User: What chemical problem does this site on a bacterial ferredoxin pose for an antibody Fv?

Advisor: It sets acidic loops beside strands bearing aromatic and aliphatic side chains. A binder must fit both surfaces while making up for the water it strips from polar groups. All structures and outcomes here come from a prediction model, and none is an experimental measurement.

User: Here are the sequences.

Target: MAYKIWVDREACIGAGTCVDIAPNVFALDDEDICVVLDPTGDSDQDILVASQDCPMQCIYLFNPNTDEQVYP

Starting Fv: VH: QVQLQQSGAELMNPGASVKISCKSTGYTSTLYYLEWVKQRPGHGLEWMGEILIASGFTNHNEKFKGKAIFTADASSNTAYMELSSLTSEDSAVYYCARLRSKKEPGTDYWGQGTLVTVSA VL: DVLMTQTPLSLPVSLGDQASISCRSSQTIKNPRLRNNLEWYLQKPGQSPKLLIYKASNRASGVPDRVSGSGSGTDFTLKISRVEAEDLGVYYCFQDIFGKPTFGGGTKLEIK

Computed backbone of the complex, before any changes:
Amino acid sequence: MAYKIWVDREACIGAGTCVDIAPNVFALDDEDICVVLDPTGDSDQDILVASQDCPMQCIYLFNPNTDEQVYP
Amino acid sequence: QVQLQQSGAELMNPGASVKISCKSTGYTSTLYYLEWVKQRPGHGLEWMGEILIASGFTNHNEKFKGKAIFTADASSNTAYMELSSLTSEDSAVYYCARLRSKKEPGTDYWGQGTLVTVSA
Amino acid sequence: DVLMTQTPLSLPVSLGDQASISCRSSQTIKNPRLRNNLEWYLQKPGQSPKLLIYKASNRASGVPDRVSGSGSGTDFTLKISRVEAEDLGVYYCFQDIFGKPTFGGGTKLEIK
Repeated sequence: MAYKIWVDREACIGAGTCVDIAPNVFALDDEDICVVLDPTGDSDQDILVASQDCPMQCIYLFNPNTDEQVYP
Repeated sequence: QVQLQQSGAELMNPGASVKISCKSTGYTSTLYYLEWVKQRPGHGLEWMGEILIASGFTNHNEKFKGKAIFTADASSNTAYMELSSLTSEDSAVYYCARLRSKKEPGTDYWGQGTLVTVSA
Repeated sequence: DVLMTQTPLSLPVSLGDQASISCRSSQTIKNPRLRNNLEWYLQKPGQSPKLLIYKASNRASGVPDRVSGSGSGTDFTLKISRVEAEDLGVYYCFQDIFGKPTFGGGTKLEIK
């Protein structure tokens, strides 16, 4: 299942934990904001861990079929 | 210094397809989202969707799934939008835009708009 | 889907008048940090839209002090204390609700 991923650009501090955990899903842009390259690039579990480890809780995950918020 | 240059106006027959472009200059990174916005006379601005230039990852407004296809050529920092099965309701100005920057809050970049006219 | 309702649709004014434009979102964001995540854009005739206000009340670069925004949650207001010719055009509110960005229907500010 590929999460729908939304990043709160205003809250993101560029900690880089998303890229460390899910490097095929996330990258840091030239403003050091986490952006989504490919939501299927790593496992759903790695994506969840990347979102949980975000210190500002800036990575939102949604069920792609129901649109229900999974995290935070 | 960032500029978004769109392709020129198009006059199209009903049922045809059209592909318009948006080239970014003054910015070498491809790790940004490019937004597409439709403006039909009398209907205001509608967000159609976006594409991350570097990877080609897209998000669509559901209204435009099946109507609009977004692609990008990262090597030329250019986004494309293809509209299919054109009707008079597709007659509009289409904008590309790069919205909001955390490091420069309150900035936005818009292309000049591309007029698409579908003949009756 | 989210609806952004602007009122009025047309606002005829004389130069120097105060103008007030309302925007209402059909959906409330639970996260308090995001309750003021609303922008205002102005599109002058023959031009592309341009950002005026972000986060409900912050002026973009180059926007004069006579233009101000307020509100949070679902109800937002844009005010112009003394309308000048450069303020004429169509104003749009805009909100991104988790990857579903939506413009309001627009308010045309025009001379009586």

How are residues named?

Advisor: Numbering runs sequentially along each chain. HC and LC mark the binder's heavy and light chains, and residues without a prefix belong to the target. Each trial is compared with the reference, the best design so far.

User: What does LC R33V do?

Advisor: In CDR-L1, LC R33 forms a salt bridge with D8 and packs against A11. The mutation gives a predicted loss. Valine only grazes D8 and Y60, and LC N31 loses its hydrogen bond to Y60. Arginine's charge and reach probably both matter.

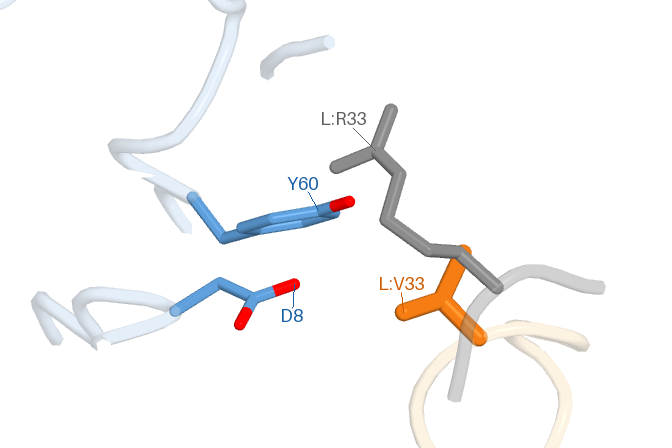
LC R33V near target D8 and Y60, with the old side chain in gray, the new one in orange and target residues in blue. Dashes in these pictures mark polar contacts in a single prediction; some don't hold up in repeat predictions, and the text doesn't count them.

User: And LC D96R?

Advisor: This CDR-L3 aspartate hydrogen-bonds to W6. The mutant scores far below the reference. Arginine hardly reaches W6 and cannot accept a hydrogen bond from its indole, which may explain part of the drop.

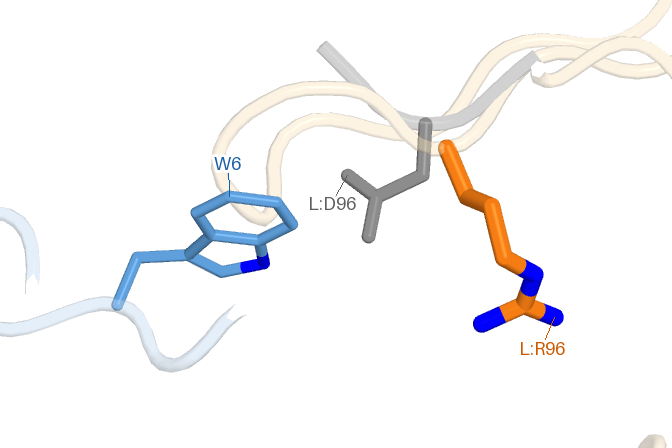
LC D96R beside target W6.

User: What about LC F98Q, in the same loop?

Advisor: LC F98 lies against an aromatic cluster of W6, Y60 and F62. The predicted loss is large. The model cannot place the binder with confidence, so new contacts are unknown, but a polar amide is probably a poor substitute for the ring.

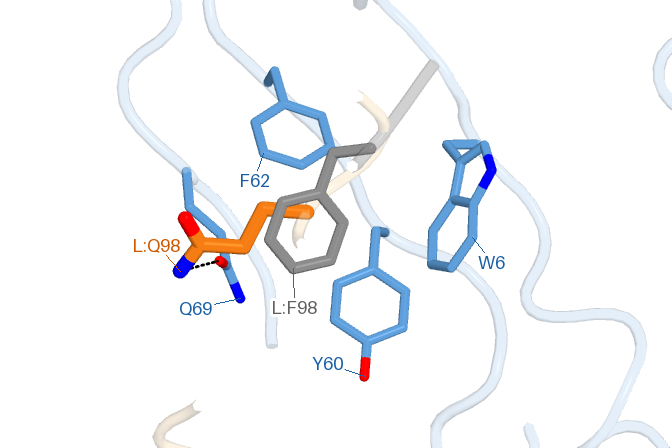
LC F98Q with target W6, Y60, F62 and Q69.

User: How does LC R33Y fare?

Advisor: It replaces the arginine that meets D8 and A11, and the design is less likely to bind, by the model. Tyrosine packs against A11 and M56 and hydrogen-bonds to the M56 backbone, while LC N31 picks up D8. These contacts apparently cannot replace the salt bridge.

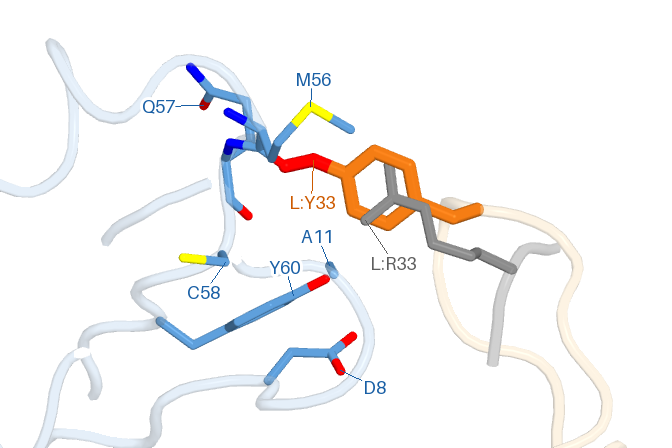
LC R33Y with target D8, A11 and M56.

User: And LC F98R?

Advisor: Arginine takes the place of the ring on W6, Y60 and F62, and scores far below the reference. No reliable pose emerges. Arginine can stack on aromatics, but burying its charge here may cost too much.

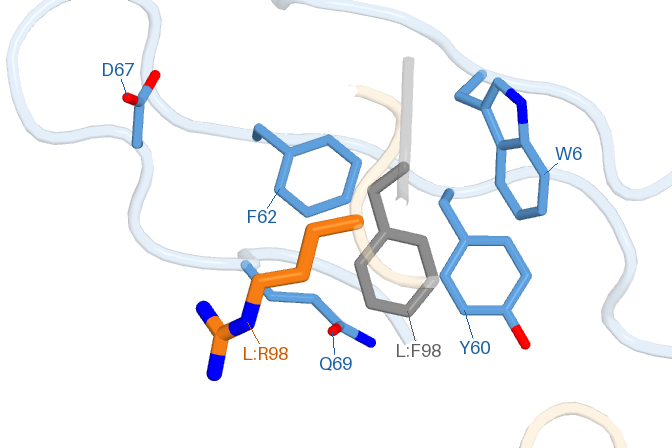
LC F98R with target W6, Y60, F62, D67 and Q69.

User: What happens with HC L31Y?

Advisor: The CDR-H1 leucine rests against D29. The mutant scores level with the reference, so leucine stays. Tyrosine touches A27 and L37 as well as D29, showing that more contacts need not improve a prediction.

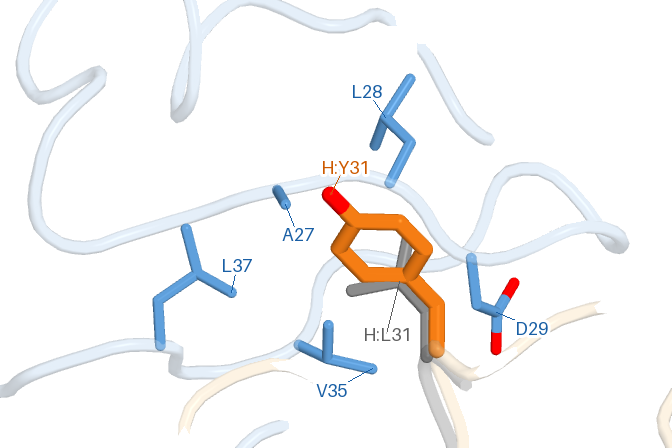
HC L31Y with target A27, D29 and L37.

User: What about HC E104R?

Advisor: This CDR-H3 glutamate only brushes E31. The mutation brings a predicted gain and joins the reference. Arginine also just brushes E31, but HC K102 now packs against E10 and hydrogen-bonds to its backbone, and the HC K103 backbone bonds to E31. Reversing the charge plausibly lets the loop settle against this acidic surface.

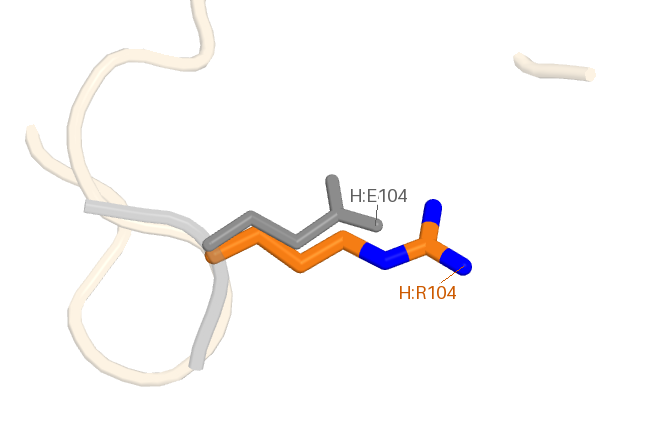
HC E104R, with no target residue close enough to be drawn.

User: And HC S55D?

Advisor: In CDR-H2, this serine touches L37 and hydrogen-bonds to its backbone. By the model, the mutant is far less likely to bind. Aspartate keeps only marginal contact with L37, and HC Y33, HC L52 and HC F57 lose packing on V35 or V36. A carboxylate lacks serine's donor hydroxyl and probably unsettles the whole patch.

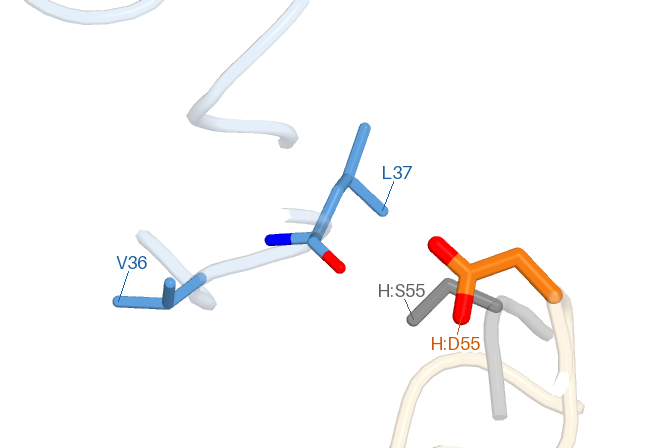
HC S55D beside target V36 and L37.

User: What does LC K55G do?

Advisor: The CDR-L2 lysine lies against E10. Removing it gives a large predicted loss. Glycine makes no lasting contact, HC K102 loses its bond to E10, and CDR-L1 rearranges, with LC R35 replacing LC R33 at D8. The lysine may help position its neighbours as well as offset the charge of E10.

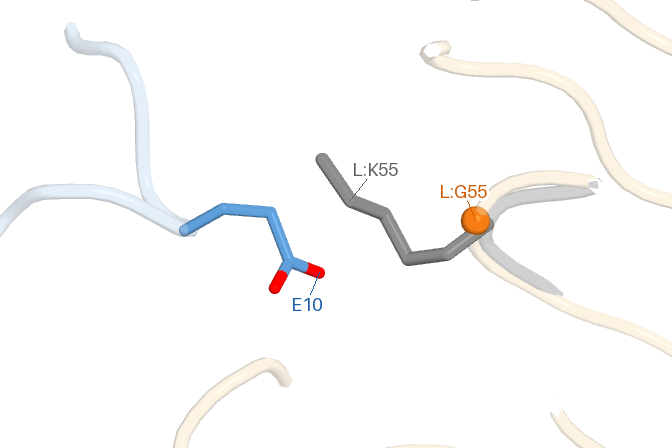
LC K55G near target E10.

User: And HC L52K?

Advisor: HC L52 packs against V35 and L37. Lysine scores far below the reference, with no dependable pose. Although the target is acidic overall, this patch is hydrophobic and probably cannot accommodate a charge.

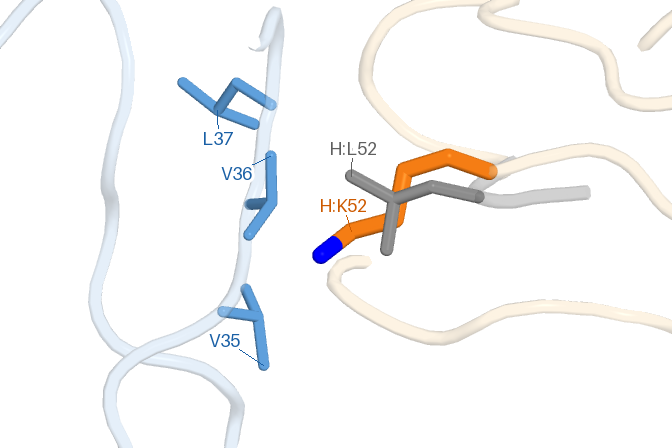
HC L52K with target V35, V36 and L37.

User: How about HC F57N, nearby?

Advisor: The phenylalanine covers V36, L37 and P39. With asparagine the design is more likely to bind, by the model, and becomes the reference. The amide hydrogen-bonds to the V36 backbone while still touching L37. Satisfying an exposed backbone group seems worth more here than broad packing.

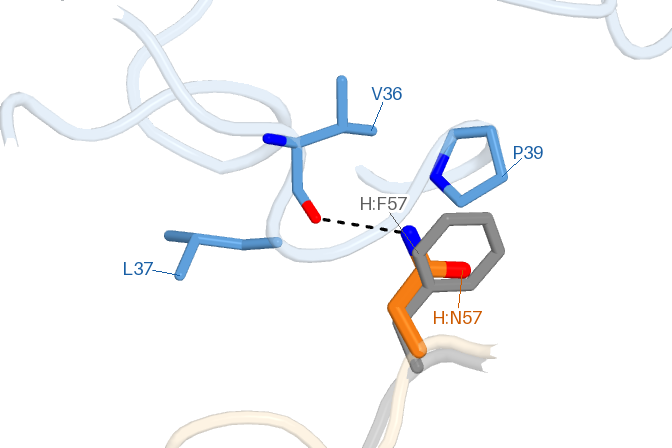
HC F57N with target V36, L37 and P39.

User: What about HC Y33L?

Advisor: This CDR-H1 tyrosine packs against V35 and hydrogen-bonds to the V36 backbone. The prediction is essentially unchanged, and tyrosine stays. Leucine has no stable contact, but salt bridges from HC K103 to D32 and LC K100 to D67 appear and may compensate.

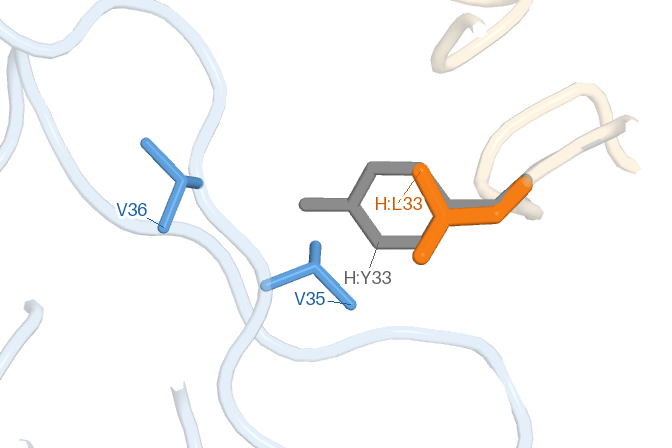
HC Y33L near target V35 and V36.

User: And HC R100S?

Advisor: The CDR-H3 arginine only skims R9. The result is a predicted loss. Serine holds no contact, and the HC K103 backbone bond to E31 disappears. So faint an original contact explains little, but arginine may supply useful charge or support the loop.

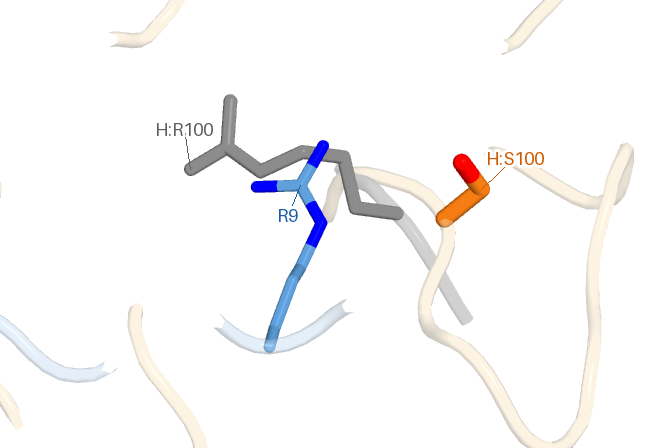
HC R100S near target R9.

User: What does HC S101H do?

Advisor: HC S101 hydrogen-bonds to E31. Histidine scores about the same and is not kept. It only grazes E10 and E31, while HC K103 gains a salt bridge to D32, so the serine's bond looks replaceable.

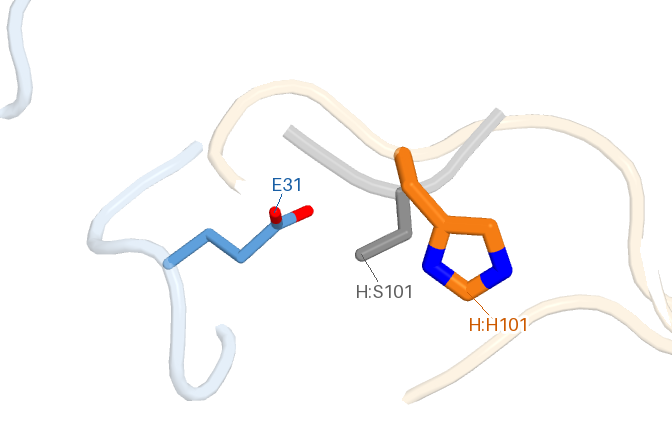
HC S101H beside target E31.

User: How does LC F98S fare?

Advisor: It swaps the ring on W6, Y60 and F62 for a small hydroxyl side chain, at a large predicted loss. Serine scarcely meets W6, and LC R33 loses its hold on D8, A11 and Q57. Leaving the cluster uncovered appears to loosen CDR-L1 too.

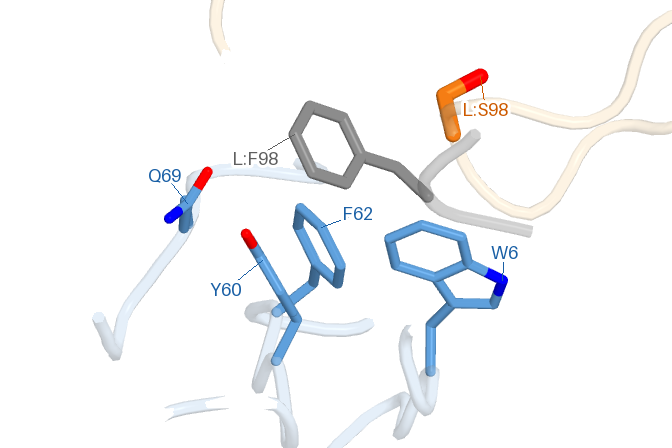
LC F98S with target W6, Y60, F62 and Q69.

User: And HC P105S?

Advisor: This CDR-H3 proline has no steady contact with the target. Serine scores above the reference and is carried forward. Its backbone hydrogen-bonds to E31, and HC R104 bonds to the C12 backbone, while HC S101, HC K102 and HC K103 each give up a hydrogen bond. Replacing proline frees a backbone NH and probably lets the loop refit.

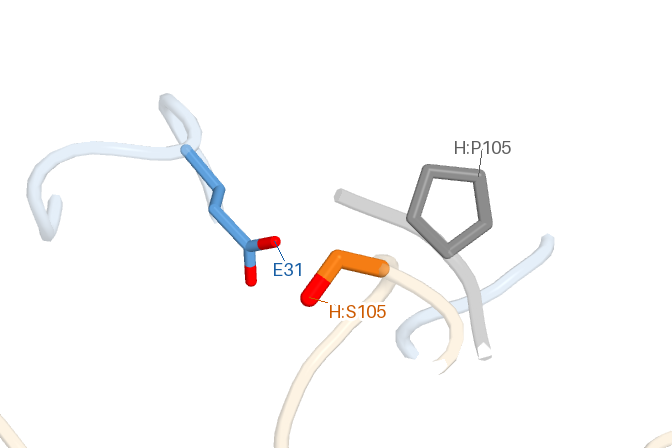
HC P105S beside target E31.

User: What about LC R33A?

Advisor: In this reference, the arginine pairs with D8, packs against A11 and hydrogen-bonds to the M56 backbone. Alanine makes the design less likely to bind, by the model. It holds no contact, and HC R100 and HC R104 lose bonds to E10, C12 and E31. As with valine and tyrosine, the missing salt bridge is a likely cause.

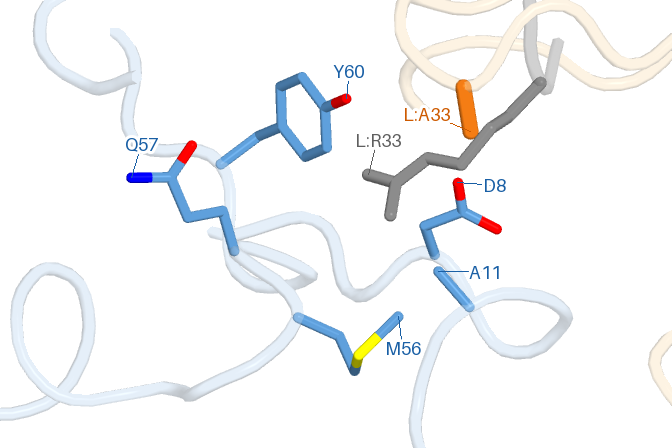
LC R33A with target D8, A11 and M56.

User: And LC F98K?

Advisor: Lysine replaces the ring against W6, Y60 and F62, and scores below the reference. It still packs against all three and hydrogen-bonds to Q69, but HC R104 and HC S105 lose bonds to C12 and E31. Its hydrocarbon stem may partly imitate the ring. The drop is smaller than for the other replacements here, though the reference differs.

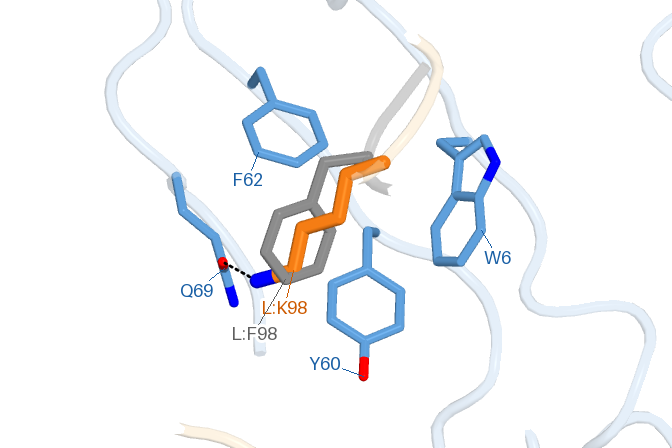
LC F98K with target W6, Y60, F62 and Q69.

User: Which design is best overall?

Advisor: The one combining HC E104R, HC F57N and HC P105S. It scores far above the start, with a confidently predicted interface.

Final Fv: VH: QVQLQQSGAELMNPGASVKISCKSTGYTSTLYYLEWVKQRPGHGLEWMGEILIASGNTNHNEKFKGKAIFTADASSNTAYMELSSLTSEDSAVYYCARLRSKKRSGTDYWGQGTLVTVSA VL: DVLMTQTPLSLPVSLGDQASISCRSSQTIKNPRLRNNLEWYLQKPGQSPKLLIYKASNRASGVPDRVSGSGSGTDFTLKISRVEAEDLGVYYCFQDIFGKPTFGGGTKLEIK

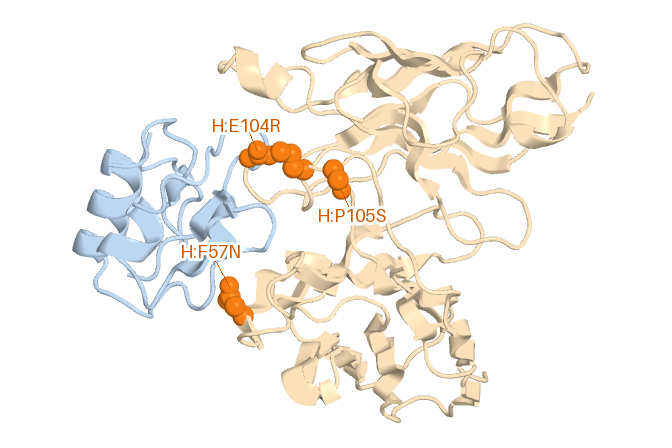
The whole final complex, with the target in pale blue, the binder in pale orange and the side chains that differ from the start as orange spheres.

User: What does this target want from a binder?

Advisor: The predictions favor phenylalanine at LC 98 over W6, Y60 and F62, with aspartate rather than arginine at LC 96. Along V35 to L37, they favor hydrophobic leucine at HC 52 and small, neutral hydrogen-bonding side chains at HC 55 and HC 57.

For the acidic loops, they favor long basic side chains: LC R33 at D8, LC K55 and HC R100 at E10, and HC R104 near C12 and E31. Serine at HC 105 offers E31 a backbone NH that proline cannot. HC 31, HC 33 and HC 101 each tolerate the one alternative tried.

They disfavor removing those basic side chains, shrinking the ring at LC 98, or putting charge on either the aromatic cluster or the V35 to L37 patch.